User: The target is gastrokine-2 from Feliformia.

Target sequence: MKILVVCLVLAIFGTQSHGYEVYNIISPNNNGGNLQETVTVDNEKNIAIINIHAGSCSSTTVFDYKHGYIASRVLSRKACYILKMNHKAIPALDQLKRYIYERKAMENMYSDKYVWVKYSPLQSLITHIDWFLFGSPIKQLCNHVPLYKGEVVEKTDNIQVKGCAKTGLLGIFGISICTDTDV

Starting minibinder: SIEEAIRYKRRQIRLMRRDLEEDVEWARRNGASPEQVELVRRHGEEMIRIYEDELAELERVLAN

This is the structural model for those sequences.
């Protein structure tokens, strides 16, 4: 029974070049428990939607490769954060799917690496929103909360550690969203 | 593999070209101004160009 269920999920992985795919991933968290993530891939629209199921720490991240944006809604902050993709730094959708497959198959593949994003609560608020540019998935995710522009940065001395929310695909390509000030 | 990545990029470029006029028309039907329609078109063309550049790089790597 377990082997058949795993094979069906992997078969969808291995046979899908079009359409819609769903992956459920259980990851260790930093506090000794487990995090559950659901990854939904729409190959026609070239998007991945990642839900982290962690109660008040829950988040939803859309990787919209067609429009070139990443947006995260962070439940505890009641806000969305959007950044323009750097296609040289962000894996393509087919690479992301391969990383998910490799992680599940090996079970020991784990990474604490993050894309580091800063924002200023006062300076980064987007007041004129061009939803037509961001696409419908990001509009549906973010049109009911404040939307902040994120800036990708290096994890260096310039980022204060407080106020970071961890989102994205944890353990593979996580996104850490931090304030650049003591607000 | 590189060959799989090339097939992926080619497919996505084809879909993006097919969908560009549909996206423009969707914007018009939903009240976009002429300026917003032009912005949607230019953005879609920019995204296609980015993918074409990535495809060309992959093709150069495969040839070497």
């Amino acid at each position: 029974m377990k082997i058949l269920v795993v094979c069906l999920v992997l078969a969808i992985f291995g046979t899908q070049s079009h359409g819609y795919e769903v992956y459920n991933i259980i990851s260790p968290n930093n506090n000794g428990g487990n995090l559950q993530e659901t990854v939904t891939v729409d190959n026609e629209k070239n998007i991945a939607i990642i839900n982290i199921h962690a109660g008040s720490c829950s988040s939803t991240t859309v990787f919209d490769y067609k429009h070139g944006y990443i947006a995260s809604r962070v439940l505890s902050r009641k806000a969305c954060y959007i950044l323009k993709m750097n296609h040289k730094a962000i894996p393509a959708l087919d690479q992301l799917k391969r990383y998910i497959y490799e992680r599940k198959a090996m079970e020991n593949m784990y990474s604490d690496k993050y894309v580091w994003v800063k924002y200023s609560p006062l300076q980064s608020l987007i007041t004129h929103i061009d939803w037509f540019l961001f696409g419908s998935p990001i509009k549906q995710l973010c049109n009911h909360v404040p939307l902040y522009k994120g800036e990708v940065v290096e994890k260096t001395d310039n980022i204060q550690v407080k106020g970071c929310a961890k989102t994205g695909l944890l353990g593979i390509f996580g996104i850490s969203i931090c304030t650049d000030t003591d607000v | 593999s590189i060959e799989e990545a090339i097939r992926y990029k080619r497919r996505q470029i084809r879909l993006m070209r097919r969908d560009l006029e549909e996206d423009v028309e969707w914007a018009r039907r939903n009240g976009a101004s002429p300026e917003q329609v032009e912005l949607v078109r230019r953005h879609g063309e920019e995204m296609i160009r980015i993918y074409e550049d990535e495809l060309a790089e992959l093709e150069r790597v495969l040839a070497n």

All structures and binding changes here are computed predictions, not measurements.

In the first trial, is L39I+Y51P predicted to bind more strongly or more weakly than the starting design?

Expert: Much more strongly, so it becomes the incumbent. Both edits sit in the binder's second helix. Leu39 grazes the target's Asp130 and Leu133, and Ile39 grazes only Leu133. Pro51 gives up Tyr51's hydrogen bond to the target's Asn46.

The pose shifts: binder Tyr8 moves its hydrogen bond from target Asn46 to Asn43, and binder Met16 meets target Lys66. Proline can bend a helix and may allow a better fit, but neither edit can be credited alone.

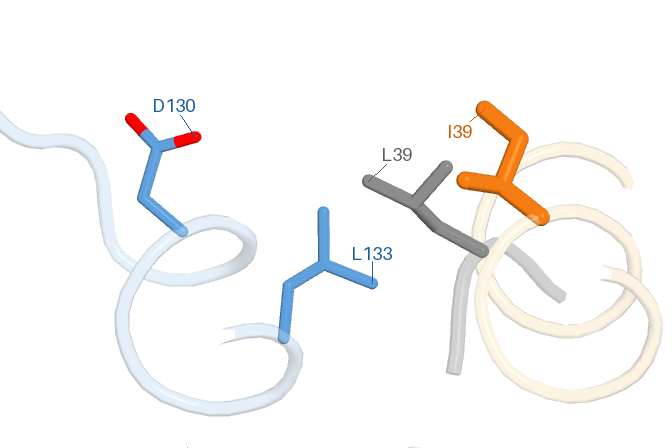
L39I beside target Asp130 and Leu133, with the old side chain gray, the new one orange and target residues blue. Dashes in these pictures mark polar contacts in a single prediction; only those that persist from model to model count as bonds in the text.

User: Does D19P+N30Q gain or lose predicted affinity against that incumbent?

Expert: It loses a great deal, and no reliable bound arrangement emerges. In the binder's first helix, Asp19 forms a salt bridge with the target's Lys66, while Asn30 brushes the target's Phe132. Proline removes the charge and interrupts the helix's backbone hydrogen bonding, making it the likelier cause, though Gln30 may contribute.

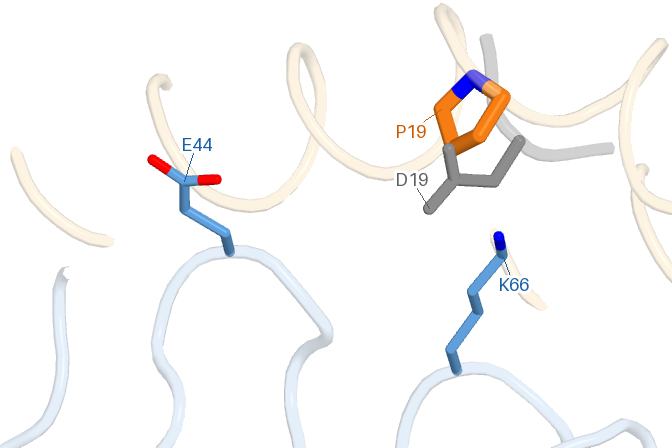
D19P with target Glu44 and Lys66.

User: Is Q12R+L15V expected to make the binder less effective?

Expert: Yes, far less. In the first helix, Gln12 hydrogen-bonds to the target's Asn46, and Leu15 rests against the target's Glu44. Arg12 bonds instead to the backbone of Asn43 and Glu44, while the shorter Val15 hardly reaches Glu44. The pose moves, costing binder Tyr8 its contact with target Asn43 and binder Lys9 its salt bridge to target Asp94. The new bonds apparently fail to compensate.

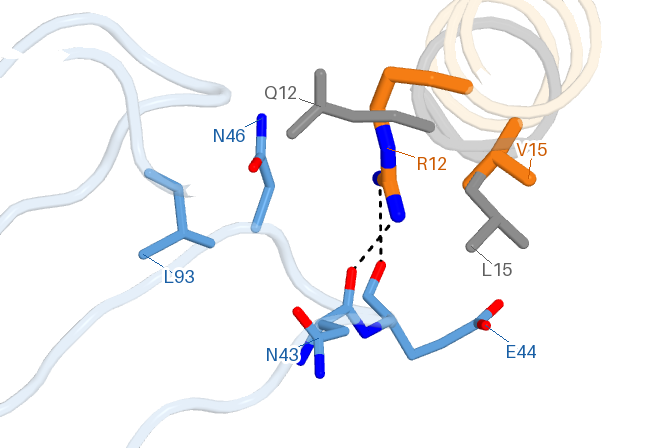
Q12R+L15V with target Asn43, Glu44, Asn46 and Leu93.

User: Is I39R likely to hurt the interaction?

Expert: Yes, the predicted loss is large. In the second helix, Arg39 trades isoleucine's light touch on the target's Leu133 for a salt bridge with its Asp130, and binder Tyr8 stops nestling against target Asn43. An exposed salt bridge may gain little because water competes for both charges, but these contacts do not explain so large a drop.

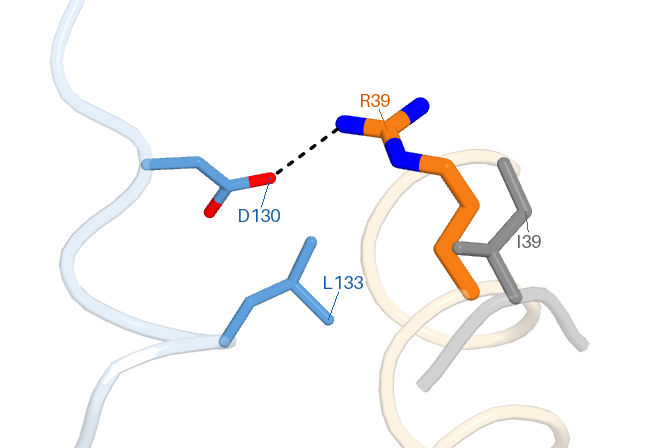
I39R with target Asp130 and Leu133.

User: Suppose K9R+H43F is introduced. What happens to binding?

Expert: It is predicted to weaken sharply, with no dependable placement on the target. Lys9, in the first helix, pairs with the target's Asp94, and arginine keeps that positive charge. His43, in the second helix, lies against the target's Leu133 and hydrogen-bonds to the backbone of its His67. Phenylalanine cannot make that bond, so it is the more plausible cause.

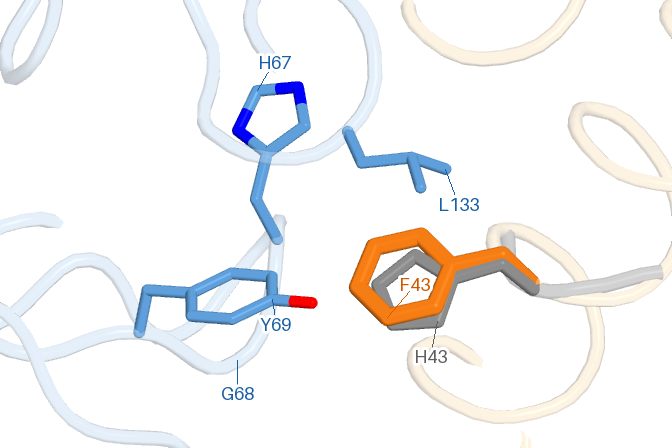
H43F, laid onto the incumbent's pose, with target His67, Gly68, Tyr69 and Leu133.

User: Is L15R+W26R modelled as a stronger binder or a weaker one?

Expert: A far weaker one, without a convincing complex. Both positions are in the first helix, where Leu15 leans on the target's Glu44 and Trp26 on its Phe132. Arg15 could in principle pair with Glu44, but Arg26 puts a charge where a broad aromatic ring meets a hydrophobic partner. That may be the costlier edit, although the trial cannot separate them.

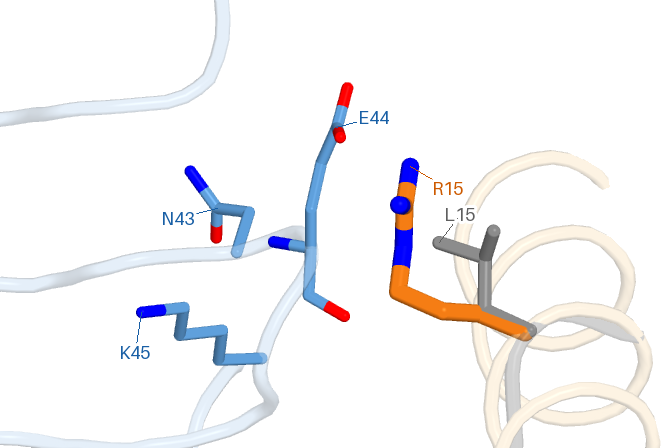
L15R, overlaid on the incumbent's pose, with target Asn43, Glu44 and Lys45.

User: Does A5L+M47I gain or lose affinity?

Expert: It loses heavily in the prediction. Early in the first helix, Ala5 has no lasting partner, while Leu5 reaches the target's Asp94. In the second helix, Met47 lies along the target's Lys66 and His67, whereas Ile47 meets His67 and Gly68. A greasy group may suit the charged Asp94 poorly, or branched isoleucine may fit less well than flexible methionine.

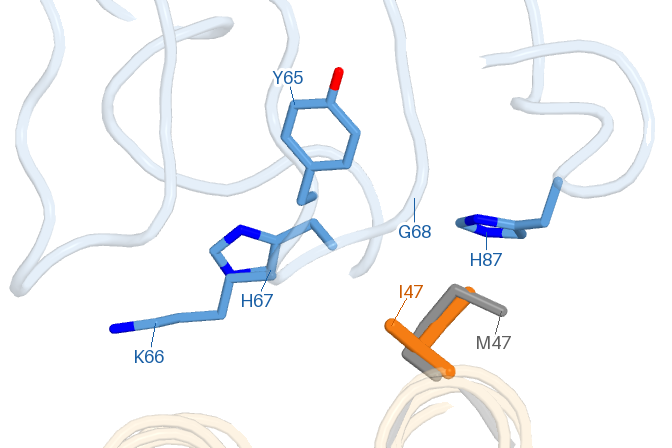
M47I with target Tyr65, Lys66, His67, Gly68 and His87.

User: Does A27S+E54D make the binder less effective?

Expert: Yes, predicted binding falls steeply, and the binder finds no trustworthy position. Ala27, in the first helix, sits against the target's Phe132, where serine would bring a polar hydroxyl. Glu54, in the second, only skims the target's Ala92. Both replacements also favor helices less than the originals, so either surface chemistry or helix stability could be responsible.

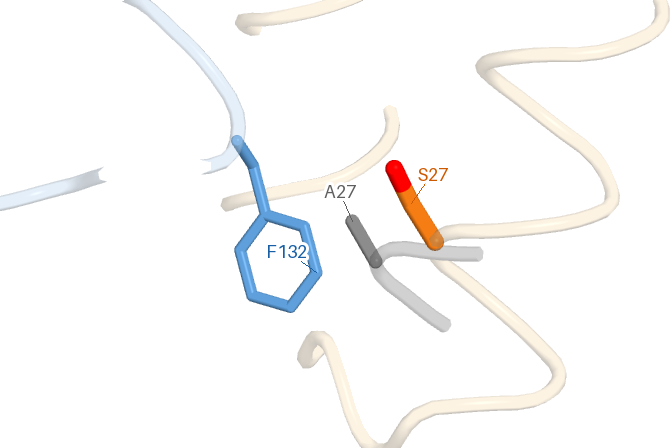
A27S with target Phe132.

User: Is K9R+D23E likely to hurt the interaction?

Expert: No, it is predicted to help, and it becomes the incumbent. In the first helix, Arg9 keeps the salt bridge to the target's Asp94. Glu23 keeps aspartate's hydrogen bond to the target's His67 and, being longer, also settles against that residue. Binder Tyr8 switches back from target Asn43 to Asn46, binder Gln12 bonds to the Asn43 backbone, and binder Ile39 closes onto target Leu133.

Extra reach with unchanged charges may explain the gain, though neither edit is isolated. Arg9 is evidently tolerated, which adds to the suspicion on H43F.

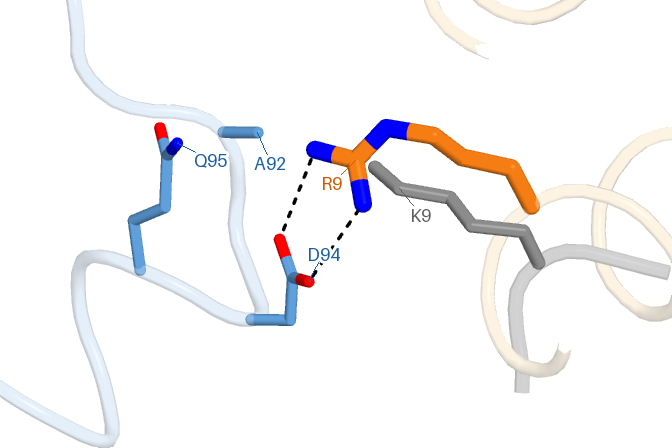
K9R with target Ala92, Asp94 and Gln95.

User: What would D19Y+E23P do to binding?

Expert: Predicted binding drops severely, leaving no credible docked structure. These edits remove the acids of Asp19 and Glu23 from the first helix, which engage the target's Lys66 and His67 respectively. Tyrosine cannot form the salt bridge, and proline may distort the helix as well as losing the hydrogen bond.

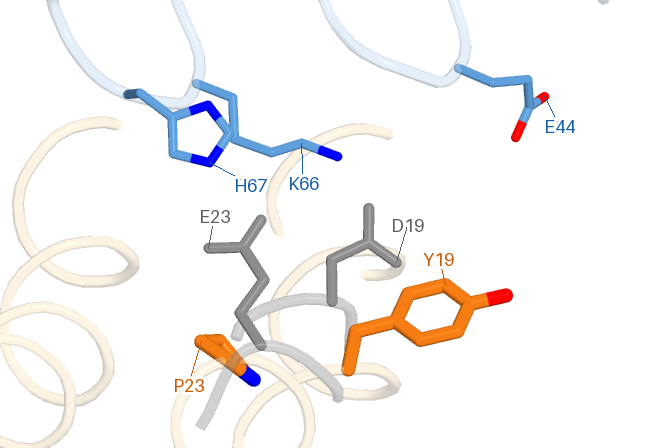
D19Y+E23P, placed on the incumbent's pose, with target Glu44, Lys66 and His67.

User: Is S1G+E23T predicted to be stronger or weaker than the incumbent?

Expert: Much weaker. Position 1, at the binder's tip, makes no persistent contact either way. In the first helix, Thr23 loses glutamate's hold on the target's His67. Binder Val40 gains contact with target Ile129, but binder Asn30 leaves target Phe132. Threonine is short, branched and uncharged, so it probably accounts for the loss, although an effect of Gly1 is not excluded.

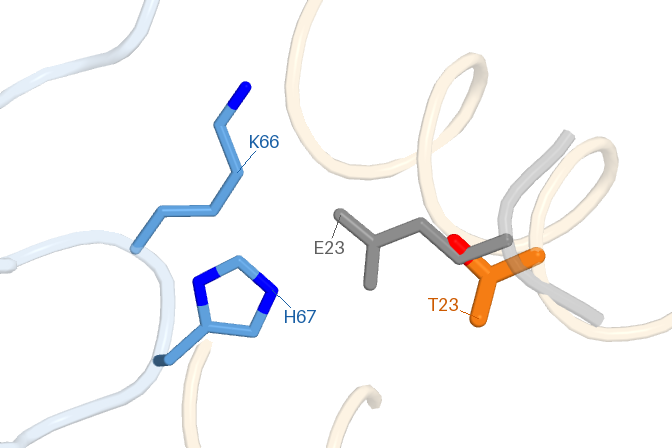
E23T with target Lys66 and His67.

User: Does Y8F+H43Y gain or lose affinity?

Expert: It is predicted to lose a lot, and its bound position becomes uncertain. Tyr8, in the first helix, rests on the target's Asp94 and hydrogen-bonds to its Asn46, using the hydroxyl that phenylalanine lacks. In the second helix, tyrosine may be too long to reproduce His43's bond to the target's His67 backbone. Both larger rings tried at 43 accompany large losses, though always alongside another edit.

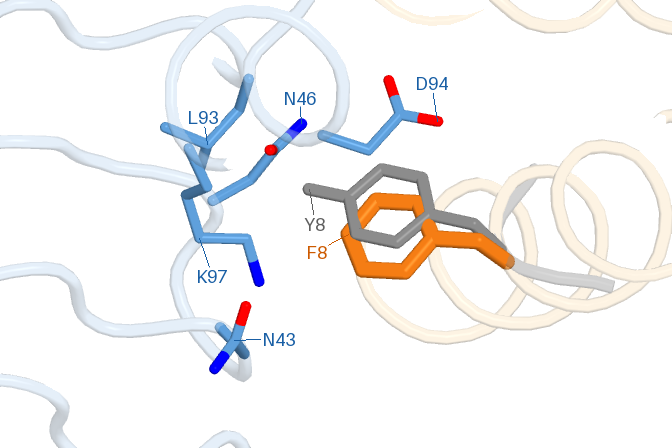
Y8F, superimposed on the incumbent's pose, with target Asn43, Asn46, Leu93, Asp94 and Lys97.

User: Does I39R make the present incumbent, with Arg9 and Glu23, less effective?

Expert: No, it is predicted to be about equally effective, so Ile39 stays. Arg39 again exchanges contact with the target's Leu133 for a salt bridge to its Asp130, while binder Gln36, also in the second helix, moves from target Ile129 to Phe132. The edit's cost seems to depend on the rest of the binder, but the bridge yields no net benefit in either setting.

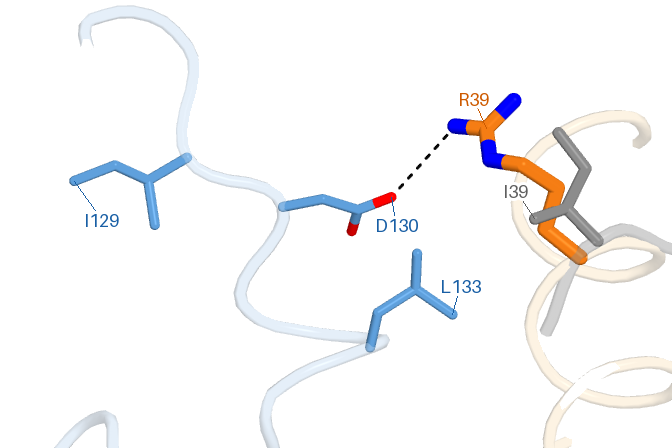
I39R with target Ile129, Asp130 and Leu133.

User: Is A5P likely to hurt the interaction?

Expert: No, it should help according to the prediction, and it becomes the incumbent. Alanine and proline both just brush the target's Asp94, so the contacts offer no explanation. Proline is more easily accommodated near a helix's beginning than in its middle, and here it might stiffen the start of the first helix.

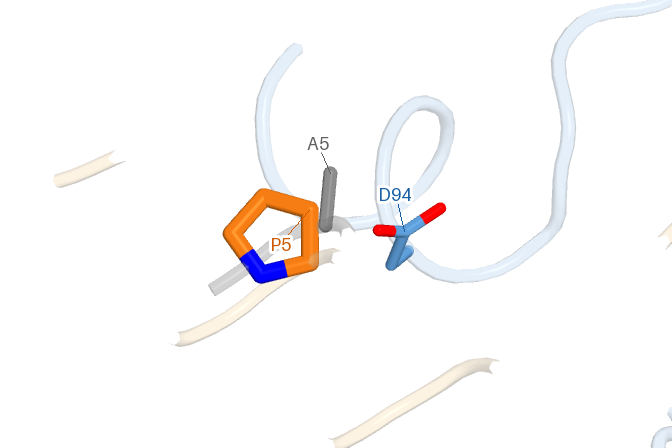
A5P with target Asp94.

User: Suppose R9L is introduced. What happens?

Expert: Modelled binding weakens greatly. Leu9, in the first helix, loses the salt bridge to the target's Asp94 and finds no stable partner. Binder Gln12 also loosens from target Asn46, and binder Met47 from target Lys66. Since lysine and arginine both make the bridge, this lone edit suggests that a positive charge here helps seat the wider interface.

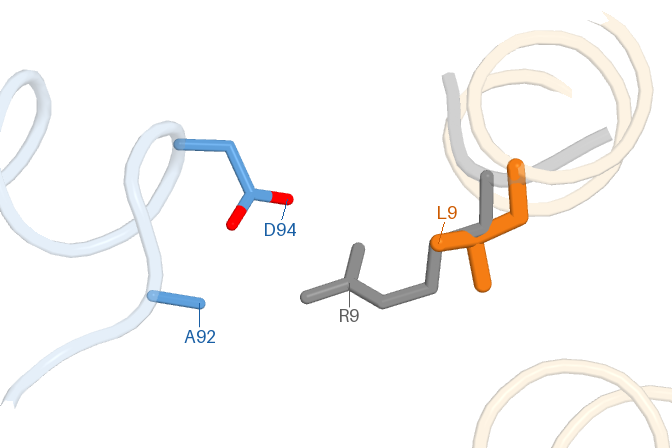
R9L with target Ala92 and Asp94.

User: Is Q36E expected to bind more strongly or more weakly?

Expert: Neither; predicted binding is about the same, and Gln36 stays. In the second helix, Glu36 preserves contact with the target's Ile129 and adds a hydrogen bond to its His128. The similar shape probably maintains the fit, while the new bond may only repay the cost of drawing a charge away from water.

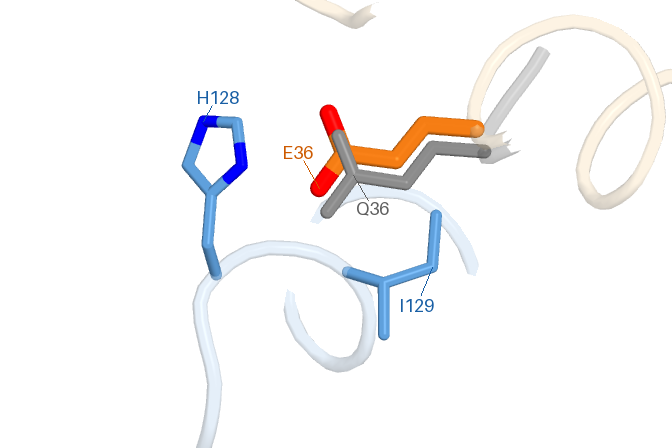
Q36E with target His128 and Ile129.

User: Which design is best overall, and what does this target want from a binder?

Expert: The best carries A5P+K9R+D23E+L39I+Y51P. It is predicted to bind far better than the start, with a confidently modelled interface.

Final sequence: SIEEPIRYRRRQIRLMRRDLEEEVEWARRNGASPEQVEIVRRHGEEMIRIPEDELAELERVLAN

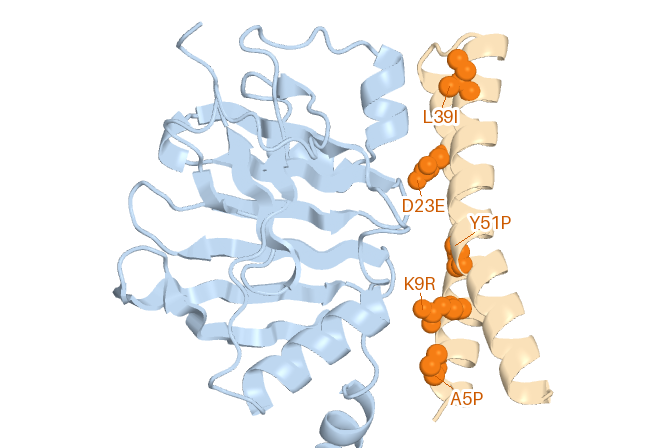
The final complex, with the target pale blue, the binder pale orange and side chains that differ from the start as orange spheres.

The predictions favor matched polar partners along the binder's first helix. A positive side chain at 9, facing target Asp94, has the most direct support. Binder Asp19 pairs with target Lys66, Glu23 with target His67 and Arg11 with target Glu44, while binder Gln12 engages target Asn43 and Asn46. Binder Tyr8 and Leu15 supply bulk against target Asp94 and Glu44 respectively.

They also favor largely nonpolar cover for the target's hydrophobic patch, with binder Trp26, Ala27, Ala32 and Val40 around Phe132, and Ile39 against Ile129 and Leu133. Keeping binder His43 for its bond to the target's His67 backbone, and flexible Met47 along target Lys66 and His67, looks preferable, though that evidence comes from paired edits.

The predictions argue against removing the charges at binder positions 9, 19 and 23, putting polar groups at 26 or 27, or enlarging the ring at 43. Proline is accommodated at 5 and 51 but accompanies large losses at 19 and 23, in the middle of the binding helix. Added polar bonds from 36 or 39 bring no predicted gain.